Designing a nanobody against ribosomal protein bL17

This site on the large ribosomal subunit protein bL17, from Actinomycetota, poses a mixed chemical problem. Leucine, valine and methionine side chains lie near lysines, arginines and stretches of exposed backbone. A binder has to cover the nonpolar patches while finding partners for the polar groups it buries. All structures and outcomes here are model predictions, with no experiment behind them.

Target sequence: MTTCSPSPTSARSPSTRSSSVSTSGACRCAPRRSEVQGTPTKGRRLGGDAAHQKAMLGNLVASLVAAEALVTTESKAKAMRPVVEKVITKARKGGVHNQRQVVALIRDKDMANKLFEEIAPRYSDRPGGYTRILKLGPRHGDNAPMARIELV

Starting nanobody: QVQLVETGGGLVQAGGSLRLSCAASGNTSNIFRMGWYRQAPGKQRELVAAIDSNGSTNYADSVQGRFTISRDNAKNAVYLQMNSLTPEDTAVYFCNAISDSPSDPDIAYEYWGQGTQVTVSS

Folding the sequences together gives this model.
């Protein structure tokens, strides 16, 4: 099984994929698969290997921080929510240590700065619950359920 | 890139009716949801009504039965018929459209109009 990026893997263990595939991309690269082919999972299965999924979630979180709202699939909105809550909590705590951790999580220094300087002060008296997810129904094509995630 | 232009707002007496229109122009072929939001002074913007490309509608509880959303796909337009208006319906009404991204299947684009004022006098 086994291809998502149109890029091959030359390494021998089959791509660093840890067994799942699915979801969200055009195989971007283009190609064929269908699927998710592994064992069914409960809840939010995102496909791809863990490092790729972590990078994708970090990018989505940075996009949310930039625009303060984001429309994506319902599964990705739910997957990114705990990461958003975590980075806002770290930004509320402040300090260089927490800022470095946020930069590592979202890989975007400018959006980490926005979190610490602009966004976190809004929540000084709020210990959690910084996001809201609104269901928007299916999109064209694959009918994926879509959602809006936004900072409250 | 999509532009949304609202028309039809204005001043009306309580119990009256208004019809808002929103025309979409630009790259409209990937729009899968259009709708109306409103924002009264000092309040957060809230959903009023939405319609997807399959014709399914969603209404806020406060307007159910009084407002009707409809869509003209040939004109890329959406309409909000507002009946039995009350002063609590006074707000700026914004047209909203959501479009698939042609380049990134993980994100959809959200577009907003400039808003049209609706004022309901008591």
């Amino acid at each position: 099984m086994t291809t998502c990026s149109p890029s091959p893997t030359s390494a021998r263990s089959p791509s660093t994929r840890s067994s799942s595939v699915s979801t969200s991309g055009a195989c971007r690269c283009a190609p064929r698969r269908s699927e998710v082919q592994g064992t069914p999972t409960k809840g939010r299965r995102l496909g791809g290997d863990a490092a790729h999924q972590k990078a994708m979630l970090g990018n989505l979180v940075a996009s949310l921080v930039a625009a303060e709202a984001l429309v994506t699939t319902e599964s990705k909105a739910k997957a990114m929510r705990p990461v958003v809550e975590k980075v806002i909590t770290k930004a509320r705590k402040g300090g260089v240590h927490n800022q470095r951790q946020v930069v590592a999580l979202i890989r975007d220094k400018d959006m980490a700065n926005k979190l610490f300087e602009e966004i976190a002060p809004r929540y000084s008296d709020r210990p959690g619950g910084y996001t809201r997810i609104l269901k928007l129904g299916p999109r064209h094509g694959d009918n994926a359920p879509m959602a809006r995630i936004e900072l409250v | 890139q999509v532009q949304l232009v609202e028309t039809g707002g204005g001043l009306v007496q309580a119990g009256g009716s208004l019809r808002l229109s929103c025309a979409a122009s630009g790259n409209t072929s990937n729009i899968f949801r259009m709708g109306w939001y409103r924002q009264a002074p000092g309040k957060q913007r809230e959903l009023v009504a939405a319609i997807d490309s399959n014709g399914s509608t969603n209404y806020a509880d406060s307007v159910q039965g009084r407002f009707t959303i409809s869509r003209d796909n040939a004109k890329n337009a959406v309409y909000l018929q507002m009946n039995s208006l009350t002063p609590e319906d006074t707000a700026v009404y914004f047209c909203n459209a959501i479009s698939d991204s042609p380049s990134d299947p993980d994100i959809a684009y959200e577009y907003w109009g400039q808003g049209t004022q609706v004022t309901v006098s008591s």

Numbering is sequential along each chain and follows no antibody scheme. Target residues are labelled as such, and all others belong to the nanobody. Each trial is compared with the baseline, the best design so far.

Trial 1. The substitutions are Ser29 to Thr and Phe32 to Trp, both in CDR1. Ser29 grazes target His140, while Phe32 rests against target Pro138, Arg139, His140 and Met146. Is this variant predicted to outperform the baseline? Result: No, it underperforms and is dropped. No reliable pose emerges. The larger ring may fit this patch poorly, but the threonine could also be responsible.

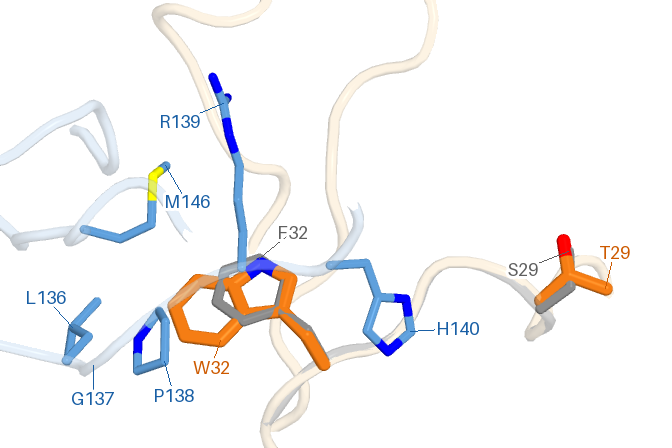
Phe32 to Trp and Ser29 to Thr overlaid on the earlier pose near target Pro138, Arg139, His140 and Met146, with old side chains gray, new ones orange and target residues blue. The close-ups each come from a single predicted structure, whose polar contacts are dashed; the discussion ignores those that don't recur across predictions.

Trial 2. Asn58 to Gln alters a CDR2 residue with no lasting target contact. Does this damage predicted binding? Result: It doesn't; binding improves, and Gln58 joins the baseline. The pose shifts, Gln58 brushes target Leu134 and Lys135, and framework Leu47 settles against target Leu134. Since glutamine itself touches so little, the gain may come from the repositioning.

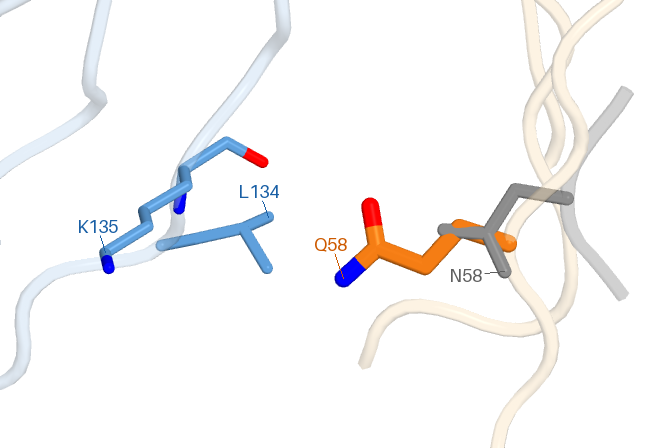
Asn58 to Gln beside target Leu134 and Lys135.

Trial 3. Phe32 to Gln is paired with Ala108 to Tyr in CDR3. Phe32 covers target Pro138, Arg139, His140 and Met146. Ala108 lies against target Val71, and their backbones share a hydrogen bond. What does the pair do to predicted binding? Result: It weakens binding greatly and is discarded. The model cannot place the variant with confidence. Losing the aromatic ring, crowding the backbone pairing with tyrosine, or both could explain this.

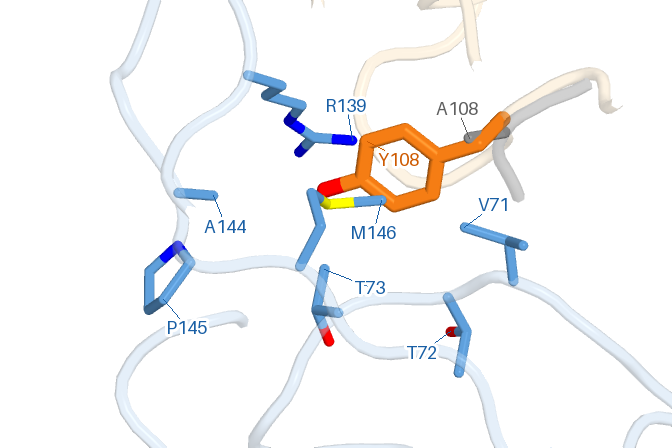
Ala108 to Tyr overlaid on the earlier pose near target Val71, Thr72, Thr73 and Met146.

Trial 4. Asp106 to Gln and Glu110 to Trp change two CDR3 acids. Asp106 forms a salt bridge with target Lys76, and its backbone bonds to target Thr72. Glu110 bridges to target Arg148 and touches target Val71. Keep or toss, going by predicted binding? Result: Toss; binding is far worse. There is no trustworthy pose to inspect. Removing both charge pairs is a plausible cause, though their separate worth is unknown.

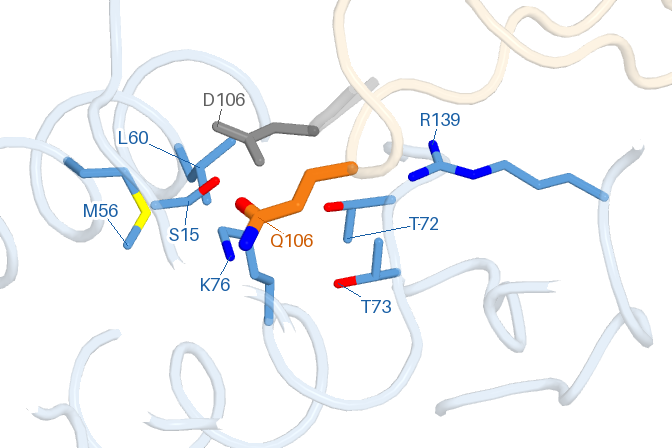
Asp106 to Gln overlaid on the earlier pose near target Met56, Thr72 and Lys76.

Trial 5. The substitutions are Gln58 to Ile and, in CDR3, Asp100 to Ser. Gln58 skims target Leu134 and Lys135. Asp100 lies against target Arg139 and hydrogen-bonds to the backbone of target His140. Is this variant expected to beat the baseline? Result: No, it falls far short and is set aside. Its placement is uncertain. Serine is shorter and uncharged, so it may hold this loop less well, but the isoleucine cannot be ruled out.

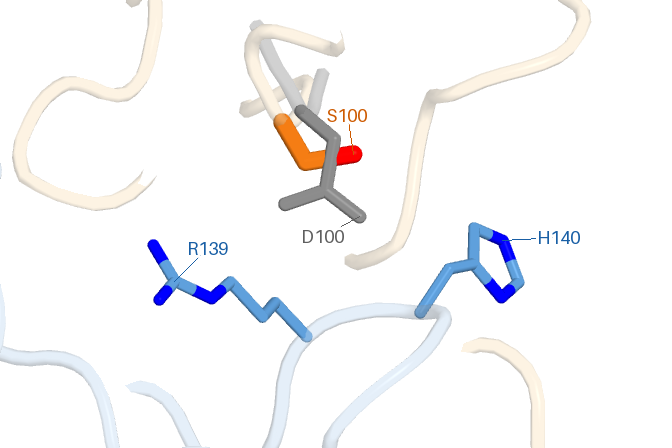
Asp100 to Ser beside target Arg139 and His140.

Trial 6. Gln58 to Leu is made alone, at the same light contact with target Leu134 and Lys135. Does it harm predicted binding? Result: It does; binding suffers badly, and Gln58 stays. No dependable pose is found, and the slight original contact does not explain so large a loss.

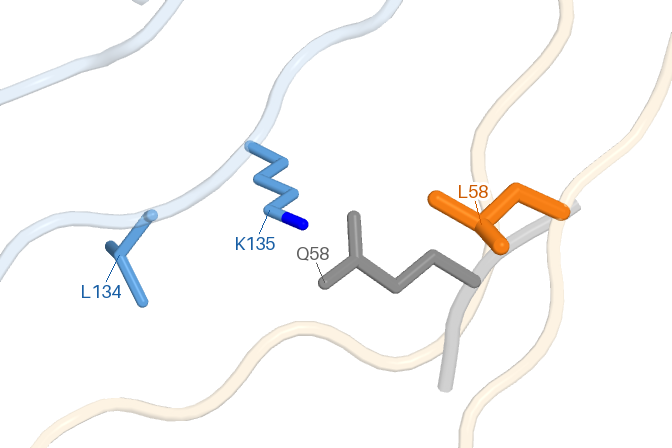
Gln58 to Leu beside target Leu134 and Lys135.

Trial 7. Arg33 to Phe in CDR1 comes with Ser53 to Arg in CDR2. Arg33 touches target Leu136 and hydrogen-bonds to its backbone, while Ser53 only grazes target His140. What happens to predicted binding? Result: It strengthens, and both substitutions enter the baseline. In a shifted pose, Phe33 covers target Leu134 and Leu136. Arg53 lies along target Arg139 and His140, with hydrogen bonds to target Asn143 and the backbone of target Pro138 and Arg139. Phe32 trades target Pro138 and His140 for target Leu136. An aromatic ring suits the leucines and arginine suits backbone carbonyls, so either substitution may contribute.

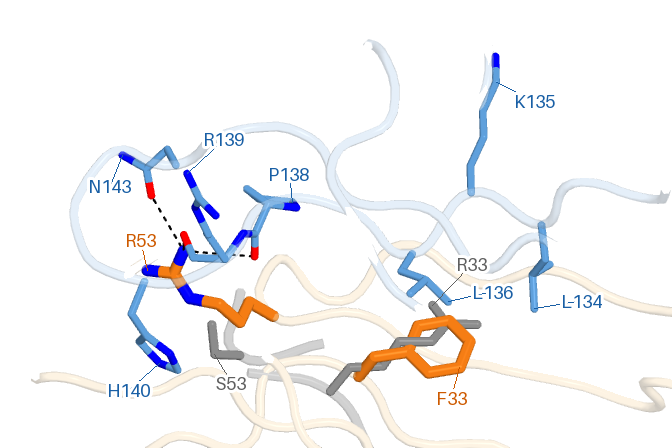
Arg33 to Phe and Ser53 to Arg with target Leu134, Leu136, Pro138, Arg139, His140 and Asn143.

Trial 8. Phe33 to Ile replaces the ring spanning target Leu134 and Leu136. On predicted binding, keep or toss? Result: Toss; binding worsens sharply. Ile33 reaches only target Leu136. The pose moves, and although CDR3 gains contacts, Phe32, Asp52 and Arg53 each lose one. Being nonpolar seems insufficient here without the reach to cover both leucines.

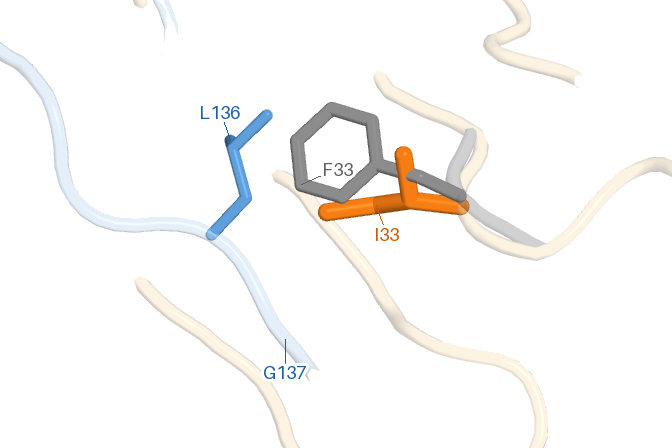
Phe33 to Ile near target Leu136 and Gly137, with the old binder overlaid on the new pose.

Trial 9. Asp52 to Tyr changes a CDR2 residue that sits against target Gly137. Is the variant predicted to outperform the baseline? Result: No, it does much worse, and Asp52 remains. Tyr52 touches target Leu136 and bonds to the backbone of target Lys135. Some hydrogen bonds appear elsewhere, but Phe32 leaves target Leu136 and Arg53 no longer rests on target Arg139. The bulky ring may disturb its neighbours' fit.

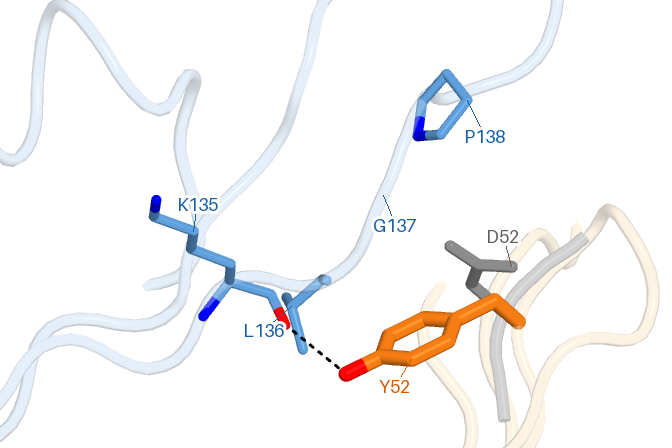
Asp52 to Tyr near target Lys135, Leu136, Gly137 and Pro138.

Trial 10. Ile107 to Arg and Tyr109 to Asp alter two CDR3 residues with no persistent target contact in this baseline. Do they damage predicted binding? Result: They don't; binding improves, and both are carried forward. Arg107 lies against target Leu70, presumably through its long hydrocarbon stem, while Asp109 makes no steady contact. Phe32 regains target Pro138, Asp100 bonds to the backbone of target Gly141, and Ile31 takes over from Asn30 in bonding to target His140. The gain cannot be assigned to either substitution alone.

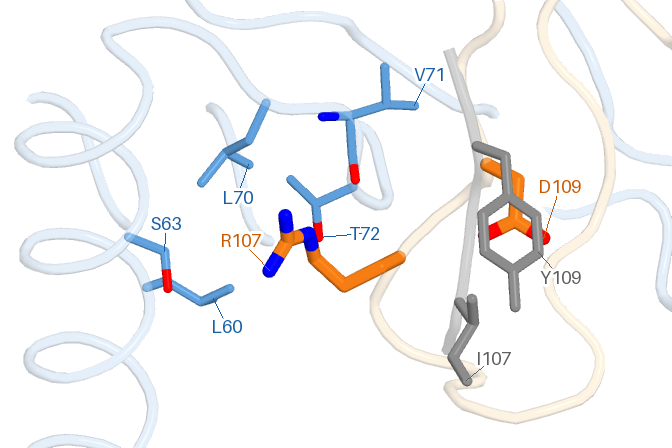
Ile107 to Arg and Tyr109 to Asp near target Leu60, Ser63, Leu70 and Val71.

Trial 11. The substitutions are Asp100 to Tyr and Asp106 to Leu. Asp100 bonds to the backbone of target His140 and Gly141, and Asp106 pairs with target Lys76. What do they do to predicted binding? Result: They weaken it greatly and are rejected. Tyr100 still touches target Arg139 and His140 but loses both hydrogen bonds. Leu106 meets target Met56 and Lys76 but cannot form a salt bridge. Nonpolar contact apparently fails to repay the lost polar interactions.

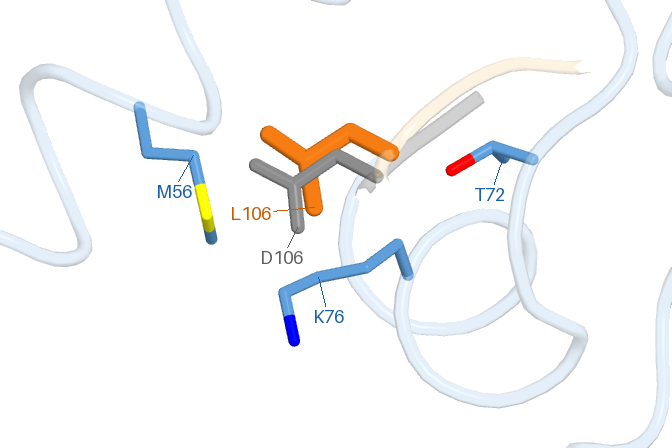
Asp106 to Leu beside target Met56, Thr72 and Lys76.

Trial 12. Asn30 to Lys changes a CDR1 residue that just reaches target His140. Keep or toss, as far as predicted binding goes? Result: Either; binding is essentially unaffected, so Asn30 stays. Lys30 lies more fully against target His140, but this probably peripheral contact adds little.

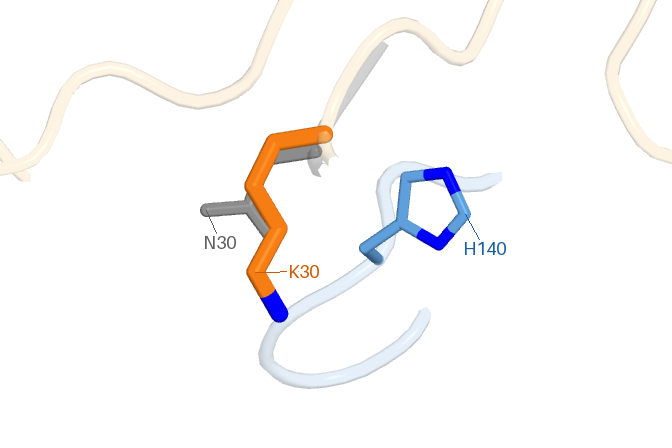
Asn30 to Lys beside target His140.

Trial 13. Phe33 to Met is combined with Arg107 to Gly. Phe33 covers target Leu134 and Leu136, and Arg107 touches target Leu70. Is this variant expected to surpass the baseline? Result: No, it is far weaker and is dropped. Met33, like isoleucine, reaches only target Leu136. Gly107 gives up target Leu70 and bonds through its backbone to target Arg139, while Ala108 loses its backbone pairing with target Val71. Poorer leucine coverage and a looser CDR3 may both matter.

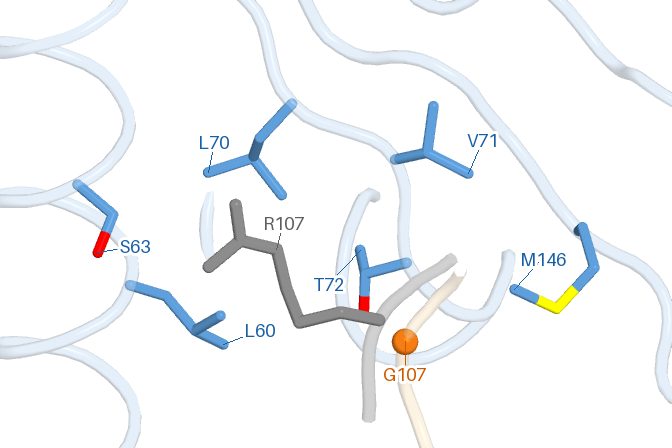
Arg107 to Gly near target Leu60, Ser63, Leu70 and Val71.

Trial 14. Gln58 to Leu returns on the current baseline, where Gln58 hydrogen-bonds to the backbone of target Lys135. Does it hurt predicted binding here? Result: It doesn't; binding is stable, and the baseline retains Gln58. Leu58 loses the bond and merely brushes target Leu134. The contrast with trial 6 suggests that contacts gained since then make the interface less dependent on this position.

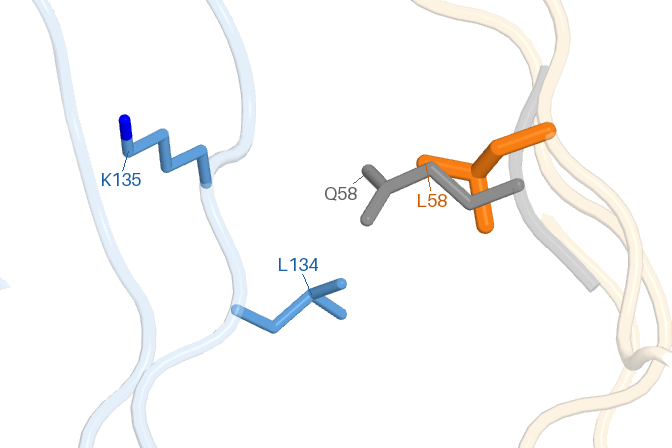
Gln58 to Leu near target Leu134 and Lys135.

Trial 15. Asn30 to Tyr accompanies Ala108 to Val. Asn30 skims target His140, and Ala108 touches and pairs backbones with target Val71. What is the predicted effect on binding? Result: Binding weakens, and the pair is left out. Tyr30 rests on target His140. Val108 still touches target Val71, but the backbone bond disappears, as do Asp106's bond to target Thr72 and salt bridge to target Lys76. The branched valine may displace CDR3, though its effect is not isolated.

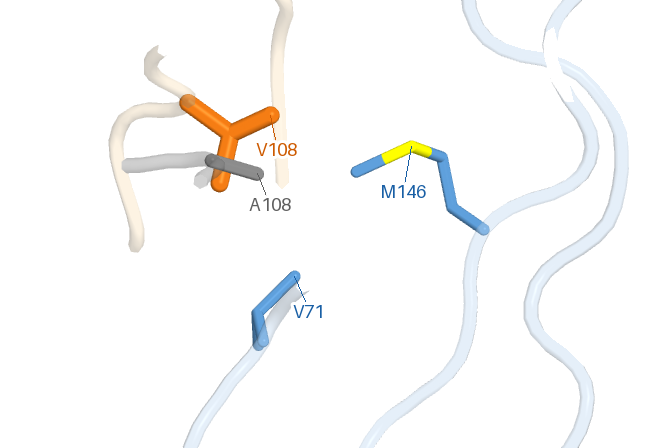
Ala108 to Val beside target Val71 and Met146.

The best design overall is the one from trial 10, carrying Arg33 to Phe, Ser53 to Arg, Asn58 to Gln, Ile107 to Arg and Tyr109 to Asp. It is predicted to bind far better than the starting nanobody, with a confidently modelled interface.

Final nanobody: QVQLVETGGGLVQAGGSLRLSCAASGNTSNIFFMGWYRQAPGKQRELVAAIDRNGSTQYADSVQGRFTISRDNAKNAVYLQMNSLTPEDTAVYFCNAISDSPSDPDRADEYWGQGTQVTVSS

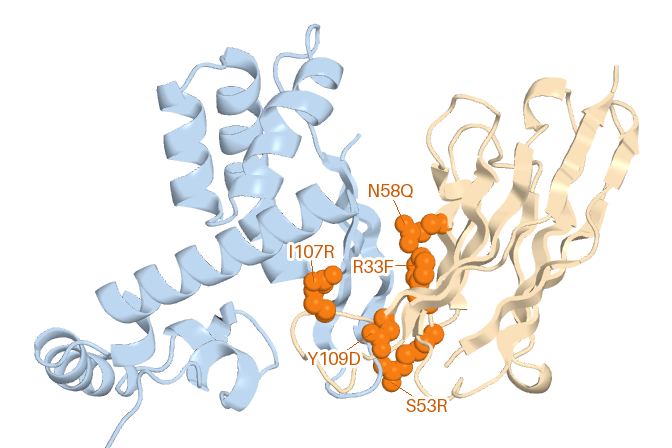
The whole final complex, with the target pale blue, the binder pale orange and side chains that differ from the start as orange spheres.

For this target, the predictions favor aromatic cover on the nonpolar patches: Phe33 across target Leu134 and Leu136, and Phe32 against target Leu136, Pro138, Arg139 and Met146. They favor hydrogen-bonding side chains, Arg53 and Asp100, around the target loop from Pro138 to Asn143. In CDR3 they favor acids at 106 and 110 opposite target Lys76 and Arg148, a long side chain at 107 against target Leu70, and a small one at 108 where the backbone pairs with target Val71. Much of this rests on paired substitutions, so individual contributions remain uncertain.

Positions 30 and 58 tolerate lysine and leucine respectively in the final design. The predictions argue against isoleucine at 33, a bulky ring at 52 and, less directly, enlarging 108 or giving up the CDR3 acids that contact the target.